# Substitutions in a minibinder against a DUF1795 domain-containing protein

The starting design is a 64-residue minibinder made of two helices joined by a loop. It sits against a DUF1795 domain-containing protein from Paracoccaceae, with its first helix along a target helix and a neighbouring loop, and its second helix lying across the target's strands.

Target sequence: MYTINEGTIDLPDEWKDQSINVVSANGGGAGMTFTITRDQIPWGMDFFEYVEGELKQAGEALTKFTVLTKKSLTICGVDAVEIECTWKAKQGDMNQIITTVNAPTGAMVLTASQQGPLSDKQKAEVRRITSSLNFKPQEDVA

Starting binder sequence: NNSEEIEKMIENFIEDAEEIFENFLKILKKESSEGESEEEIEARVIRKTIAALIDQLINILQQQ

Structure prediction before any mutation:
Amino acid sequence: MYTINEGTIDLPDEWKDQSINVVSANGGGAGMTFTITRDQIPWGMDFFEYVEGELKQAGEALTKFTVLTKKSLTICGVDAVEIECTWKAKQGDMNQIITTVNAPTGAMVLTASQQGPLSDKQKAEVRRITSSLNFKPQEDVA
Amino acid sequence: NNSEEIEKMIENFIEDAEEIFENFLKILKKESSEGESEEEIEARVIRKTIAALIDQLINILQQQ
Repeated sequence: MYTINEGTIDLPDEWKDQSINVVSANGGGAGMTFTITRDQIPWGMDFFEYVEGELKQAGEALTKFTVLTKKSLTICGVDAVEIECTWKAKQGDMNQIITTVNAPTGAMVLTASQQGPLSDKQKAEVRRITSSLNFKPQEDVA
Repeated sequence: NNSEEIEKMIENFIEDAEEIFENFLKILKKESSEGESEEEIEARVIRKTIAALIDQLINILQQQ
């Protein structure tokens, strides 16, 4: 059974879940967009090594990618890394807080994005949101 | 003119998407393992490109 906002639907087991969650502050381009993406950490790779690889790829792919802060923390009992960064798009200056979480199912990437710098109040709200993460019970984890 | 502004936002989005897609594609093809198909690499590139640009897409959609 595959879970959607409205309930469940029986998709073939062999179909790969490609879910991306996107929410935004109402009011258009002035507000933040918050996304959740998922990735598999390559077999045998340390979580922190995975995060460093992702940073290297971003720095090579995104114009003027700049890490402003990077810190390790614990979210819902697992390791996480929070990265504040900027980069230049043709549309405008991108400002992001990217929190990568070592979730039971793989890398879970929580990204707050907006054009223009985030205020201290906005950063505090992003951190409140990411710290509120709560995994569903994992019966087959043990 | 709202229609001209939206057209510019779409042009910027397309240019950003093409550039970022090609940059990630080059990087991930260079880093790929022997067991990963071209289709699997491209899927990962598309996801990274979307993640980088979804804010711009939402902004365009909210121009109304």

In the binder's first helix, Asn12 and Asp16 meet the target loop carrying Lys90 and Gln91, Ile20 rests against target Leu62 and Trp87, and Phe24 and Ile27 lie on the target helix around Ala61. In the second helix, binder Lys48 pairs with target Glu54, while binder Ile54 and Ile58 cover target Val22. All structures and binding outcomes described here are computed, and none has been measured. Every substitution is in the binder and is made on the best design so far.

1. Do Lys48→Ala and Ala51→Thr affect how the binder binds the target? They seem to: predicted binding weakens. Binder Lys48 forms a salt bridge with target Glu54 and a hydrogen bond with target Gln57, and alanine keeps neither. Threonine at position 51, like the original alanine, only grazes target Thr37. New contacts appear elsewhere, including a salt bridge from binder Arg47 to target Asp39, but evidently do not compensate. Losing the lysine is a plausible cause, though the two effects cannot be separated. The starting design stays.

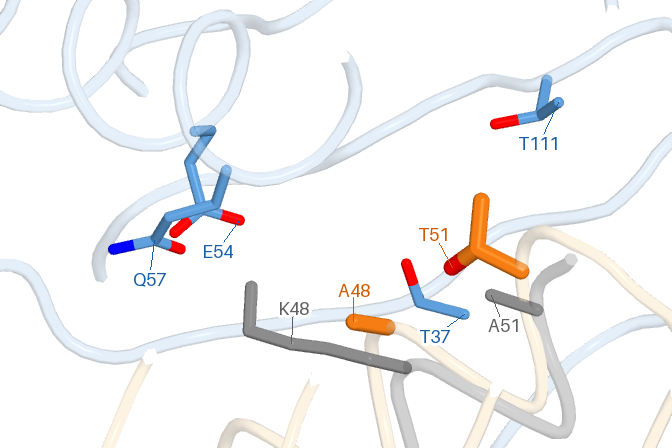
Lys48→Ala and Ala51→Thr, with old side chains in gray, new ones in orange, and target Thr37, Glu54, Gln57 and Thr111 in blue. Here and below, any dashes link polar atoms that lie close in one sampled model; the discussion ignores those that don't recur across predictions.

2. Would a variant with Asn12→Ala and Asp16→Ile bind better or worse than the starting design? Far worse, by prediction. Binder Asn12 normally hydrogen-bonds to target Gln91, and binder Asp16 to the backbone of target Lys90 and Gln91. Neither replacement side chain can form such bonds, and the variant cannot be placed reliably on the target. This suggests that the polar hold on the loop helps position the binder. Both substitutions are dropped.

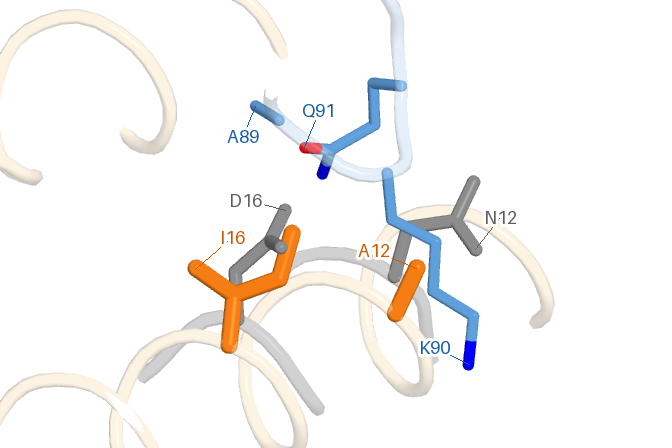
Asn12→Ala and Asp16→Ile beside target Ala89, Lys90 and Gln91.

3. Does Asp16→Trp help, hurt or make no difference? It hurts predicted binding severely and is discarded. Again, no dependable bound arrangement emerges, and this time position 16 alone is responsible. The small carboxylate of aspartate is well suited to accepting hydrogen bonds from the backbone of target Lys90 and Gln91. Tryptophan cannot take over that role and is probably too bulky for the space.

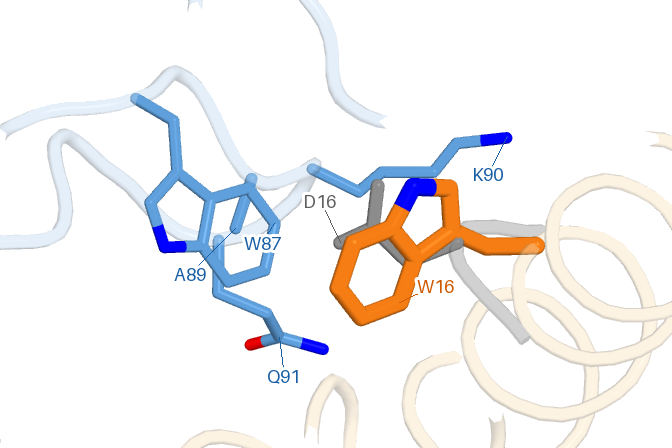
Asp16→Trp beside target Trp87, Ala89, Lys90 and Gln91.

4. Do Ile20→Asp and Arg47→Trp make this a better or a worse binder? A much worse one, as modelled. Binder Ile20 nestles against target Leu62 and Trp87, whereas aspartate only skims target Ala61 and Leu62. At position 47, arginine hardly reaches target Gln18, while tryptophan lies against both Gln18 and Ile20 of the target. A charge placed on the hydrophobic patch probably outweighs that added packing, although neither substitution is tested alone. The pair is not kept.

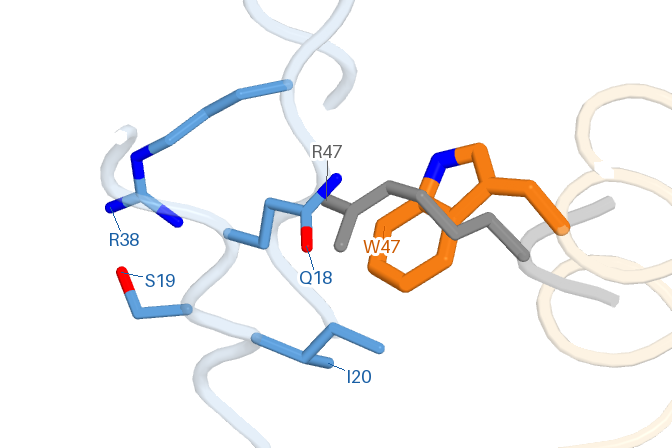
Arg47→Trp beside target Gln18, Ser19, Ile20 and Arg38.

5. Does Glu19→Leu affect binding? It doesn't appear to: the prediction is about the same. Binder Glu19 forms a salt bridge with target Lys90, and leucine gives this up for a faint contact with target Thr63. The bridge therefore seems dispensable, as is common where water competes for charged groups. The starting design remains the best so far.

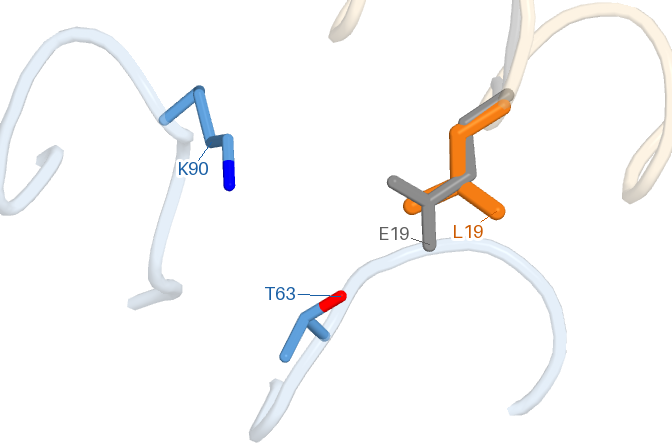
Glu19→Leu beside target Thr63 and Lys90.

6. Would a variant with Phe24→Ile and Ala51→Ser bind better or worse? It is predicted to bind worse and is set aside. The ring of binder Phe24 spans target Gln57 and Ala61, but isoleucine reaches only Ala61, and binder Leu28 also loses contact with Gln57. Serine at position 51 engages target Thr37 no more than alanine does. Thinner packing on the target helix or a poorly paired hydroxyl near the strands could each contribute.

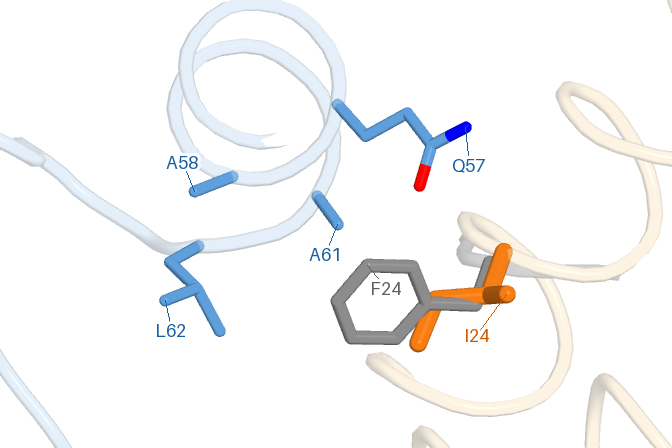
Phe24→Ile beside target Gln57, Ala58, Ala61 and Leu62.

7. Are Glu19→Arg and Glu40→Arg helpful, harmful or neutral? Harmful, in the computed comparison. Position 19 trades its salt bridge with target Lys90 for a hydrogen bond to target Thr63, while position 40 has no lasting contact before or after. Since leucine at 19 is tolerated, the missing bridge alone is an unlikely explanation. Repulsion from target Lys90 or an altered charge balance within the binder is possible, but the contacts do not settle it. Both glutamates stay.

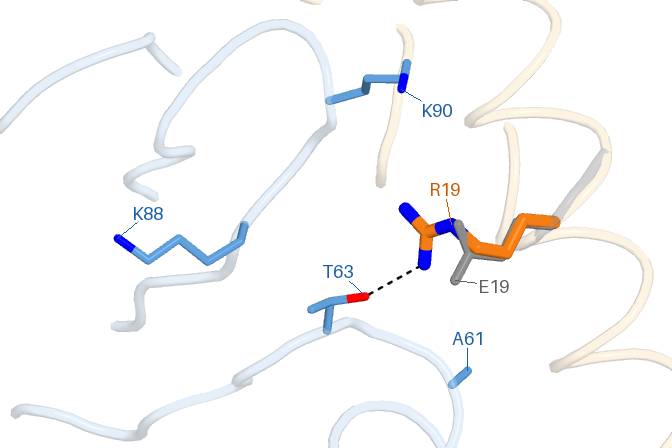
Glu19→Arg beside target Ala61, Thr63, Lys88 and Lys90.

8. Does Met9→Ala give a better or a worse binder? Neither: predicted binding stays comparable. Methionine leans on target Gln91, which the shorter alanine scarcely reaches, and binder Asp16 gains a salt bridge with target Lys90. Either the methionine contributes little or the new bridge offsets its loss. With no gain, the substitution is not carried forward.

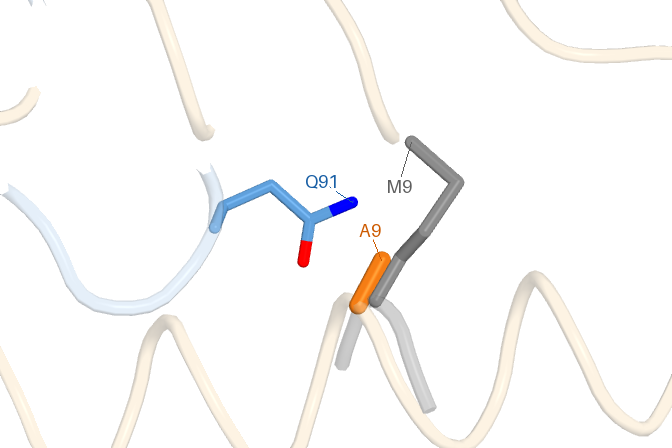
Met9→Ala beside target Gln91.

9. Does Ala51→Ile change how the binder holds the target? It seems to: predicted binding improves. Alanine only brushes target Thr37, whereas isoleucine packs against it, and binder Arg47 gains a hydrogen bond to the backbone of target Arg38. The larger nonpolar side chain probably fills a gap over the strands. Threonine and serine, each tried alongside another substitution, do not achieve this packing. The Ile51 variant becomes the best design so far.

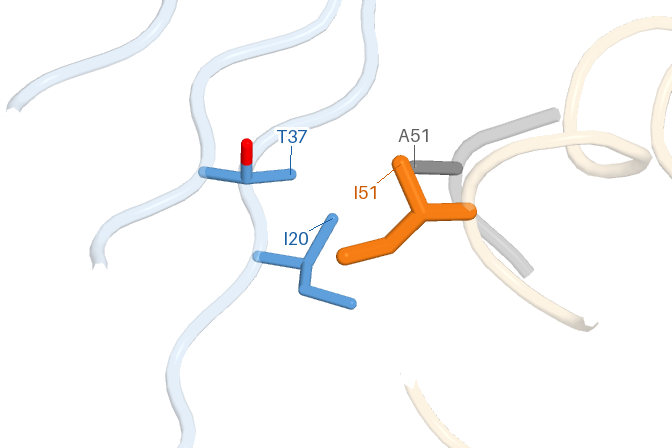
Ala51→Ile beside target Ile20 and Thr37.

10. Would adding Leu28→Asn and Glu31→Tyr give better or worse binding than the Ile51 design? Worse, the prediction says. At position 28, a hydrogen bond replaces the packing against target Gln57. Tyrosine at 31 removes a negative charge near target Glu60, but gives up a hydrogen bond to Gln57 and only grazes target Lys56 and Glu60. Binder Lys48 also loses its bond to Gln57, so disruption around that target residue may outweigh any relief from repulsion. Neither substitution is kept.

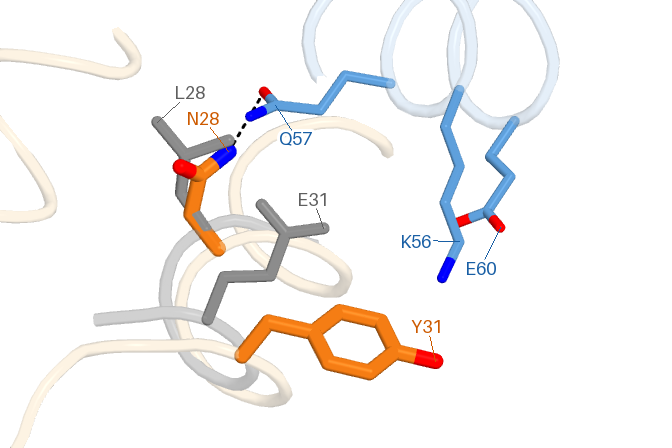
Leu28→Asn and Glu31→Tyr beside target Lys56, Gln57 and Glu60.

11. Does Asp55→Thr help, hurt or leave things as they are? It is neutral for modelled binding. In the Ile51 design, binder Asp55 sits against target Thr33, Met94 and Ser113 and hydrogen-bonds to Thr33. Threonine keeps the same neighbours and bonds to Ser113 instead, which suggests that the site does not need a negative charge. The best design so far is unchanged.

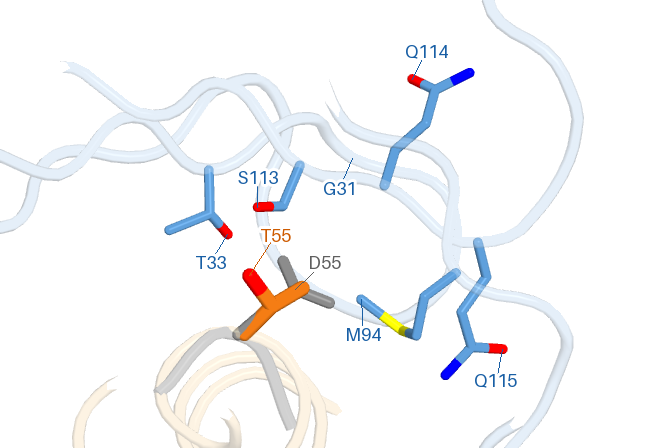
Asp55→Thr among target residues including Thr33, Met94 and Ser113.

12. Do Asn59→Gln and Gln62→Lys turn this into a better or a worse binder? Neither: it is expected to bind comparably. Binder Asn59 makes only glancing contacts, while the longer glutamine hydrogen-bonds to the backbone of target Gly31. Lysine at 62 loses a hydrogen bond to target Ser24 and packing against target Gly28. The gain and loss may cancel, or this end of the helix may matter little. The pair is left behind.

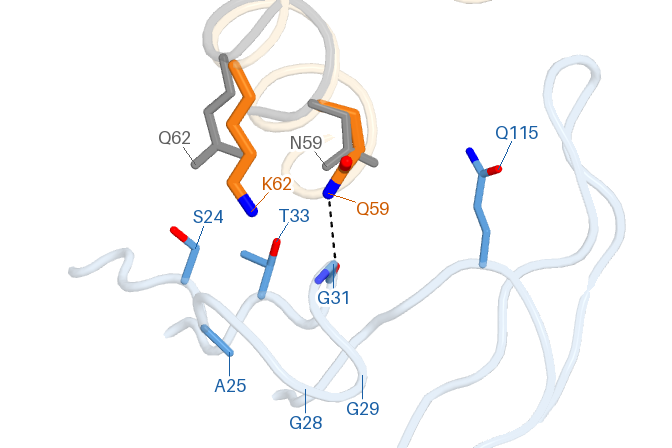
Asn59→Gln and Gln62→Lys near target residues including Ser24, Gly28, Gly31 and Gln115.

13. Do Asp16→Pro and Ile58→Val affect binding? They seem to: predicted binding weakens sharply. Proline still touches target Lys90 but loses the aspartate's hydrogen bonds to the loop backbone, and it may also distort the binder's helix. Binder Met9 and Asn12 lose contacts with the same loop. At position 58, the shorter valine largely withdraws from target Val22. The earlier results at position 16 make proline the likelier cause, though valine may add to the loss. Both are discarded.

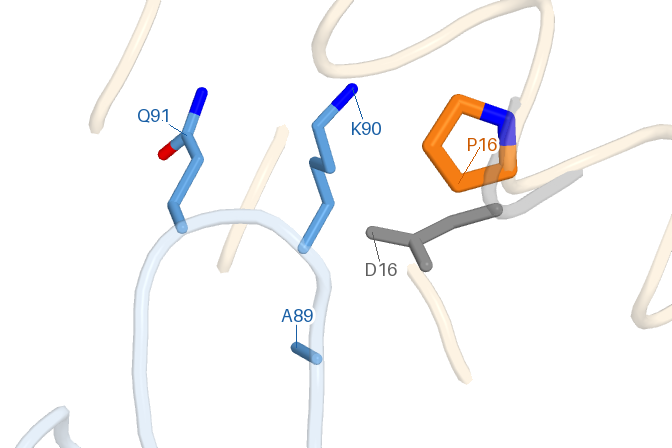
Asp16→Pro beside target Ala89, Lys90 and Gln91.

14. Would the Phe24→Met variant bind better or worse than the best design so far? About the same, as computed, so phenylalanine stays. Methionine keeps the contact with target Ala61 and loses the one with target Gln57, just as isoleucine does in variant 6. That loss alone is therefore unlikely to explain the earlier decline. Methionine may suit the helix better than isoleucine, or the difference may lie at binder position 51.

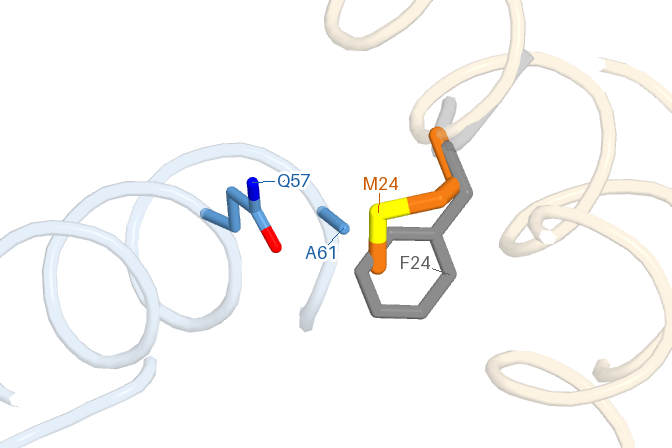
Phe24→Met beside target Gln57 and Ala61.

15. Do Lys30→Arg and Asp55→Ser help, hurt or make no difference? They help predicted binding. Binder Lys30 has no stable partner on the target, whereas arginine forms a salt bridge with target Glu60, possibly easing that residue's repulsion with binder Glu31. Serine at 55 still rests on target Thr33 but gives up the hydrogen bond there and the packing against target Met94 and Ser113. The new bridge is an appealing explanation, but the gain belongs to the pair. Both join Ile51 in the best design so far.

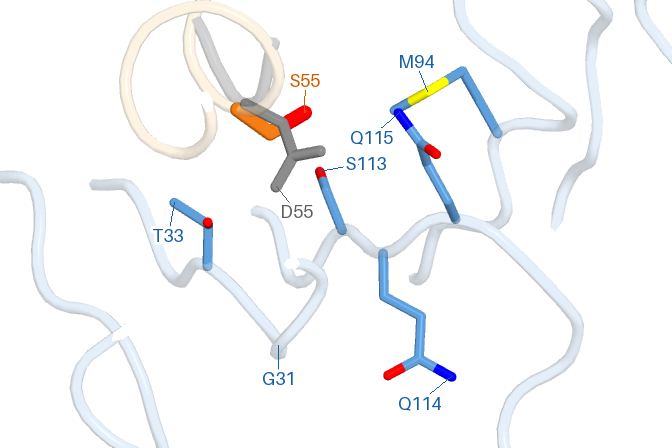
Asp55→Ser among target residues including Thr33, Met94 and Ser113.

16. Does Asn59→Gln by itself make this design a better or a worse binder? Neither: modelled binding stays comparable. Asparagine lies at the edge of contact with target Gln115 and its neighbours, and glutamine reaches far enough to hydrogen-bond to Gln115. Its partner differs from that in variant 12, hinting at a mobile side chain whose bonds add little. Asparagine is retained.

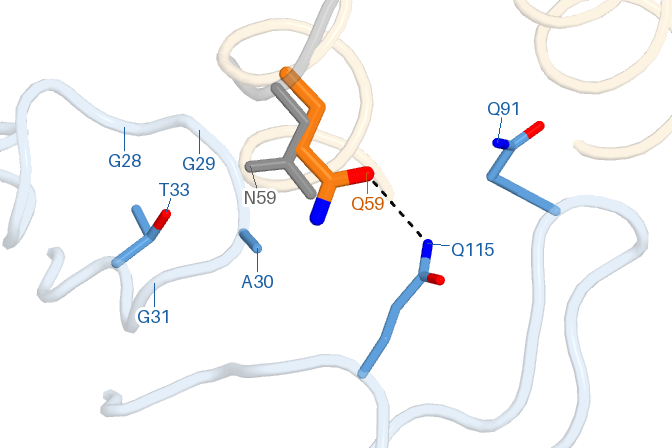
Asn59→Gln near target residues including Gly29, Gly31, Thr33 and Gln115.

17. Do Ser33→Lys and Ser55→Gln alter binding? They don't appear to in the prediction, and neither is adopted. Binder position 33 lies in the connecting loop and has no lasting target contact with either side chain. Where serine at 55 simply rests on target Thr33, glutamine hydrogen-bonds to it and reaches target Met94, Ser113 and Gln114. The richer contacts bring no evident benefit, perhaps because fixing a long polar side chain in place has its own cost.

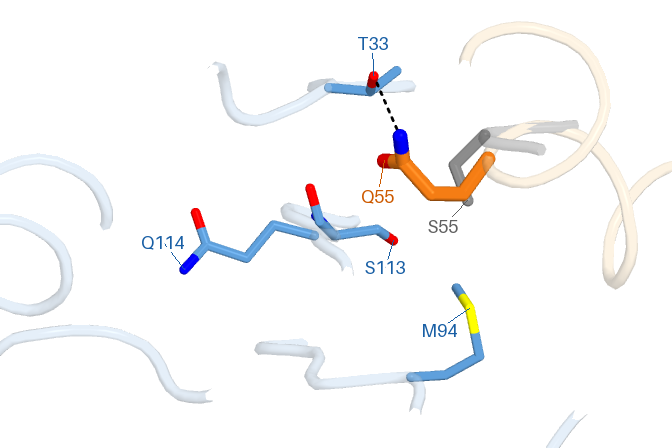
Ser55→Gln beside target Thr33, Met94, Ser113 and Gln114.

The best design overall is variant 15, which carries Lys30→Arg, Ala51→Ile and Asp55→Ser. It is predicted to bind better than the starting design, and its interface is modelled with confidence.

Final binder sequence: NNSEEIEKMIENFIEDAEEIFENFLKILKRESSEGESEEEIEARVIRKTIIALISQLINILQQQ

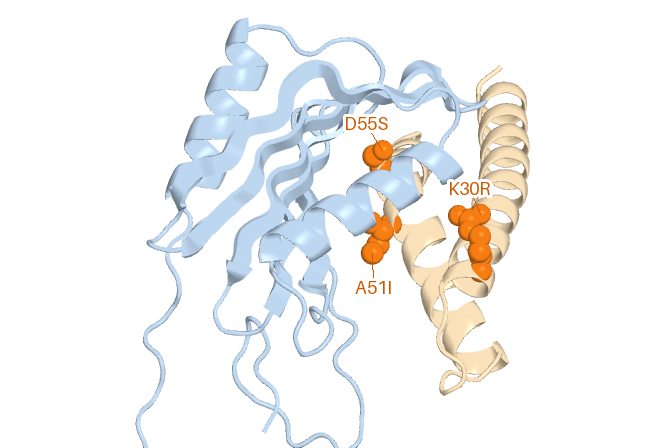
The whole final complex, with the target in pale blue, the binder in pale orange, and the side chains from Lys30→Arg, Ala51→Ile and Asp55→Ser as orange spheres.

For this target, the predictions favor a polar hold on the Lys90 and Gln91 loop, flanked by hydrophobic packing. Binder Asp16 is the clearest requirement, since every variant that replaces it fares far worse. Isoleucine at 51, against target Thr37, is the only gain traced to a single substitution. Paired substitutions give less certain support to a hydrophobic side chain at binder position 20 against target Leu62 and Trp87, and to binder Lys48 and Arg30 opposite target Glu54 and Glu60.

Other binder positions are more forgiving. Position 24 accepts phenylalanine or methionine, position 55 takes several polar side chains, and positions 9, 19 and 59 each tolerate a replacement. Extra hydrogen bonds near the end of the second helix bring no clear predicted gain. The predictions argue against bulky or nonpolar residues or proline at 16 and, more tentatively, against a charge at 20, reversing the charges at 19 and 40 together, or stripping away the hydrogen bonds around target Gln57.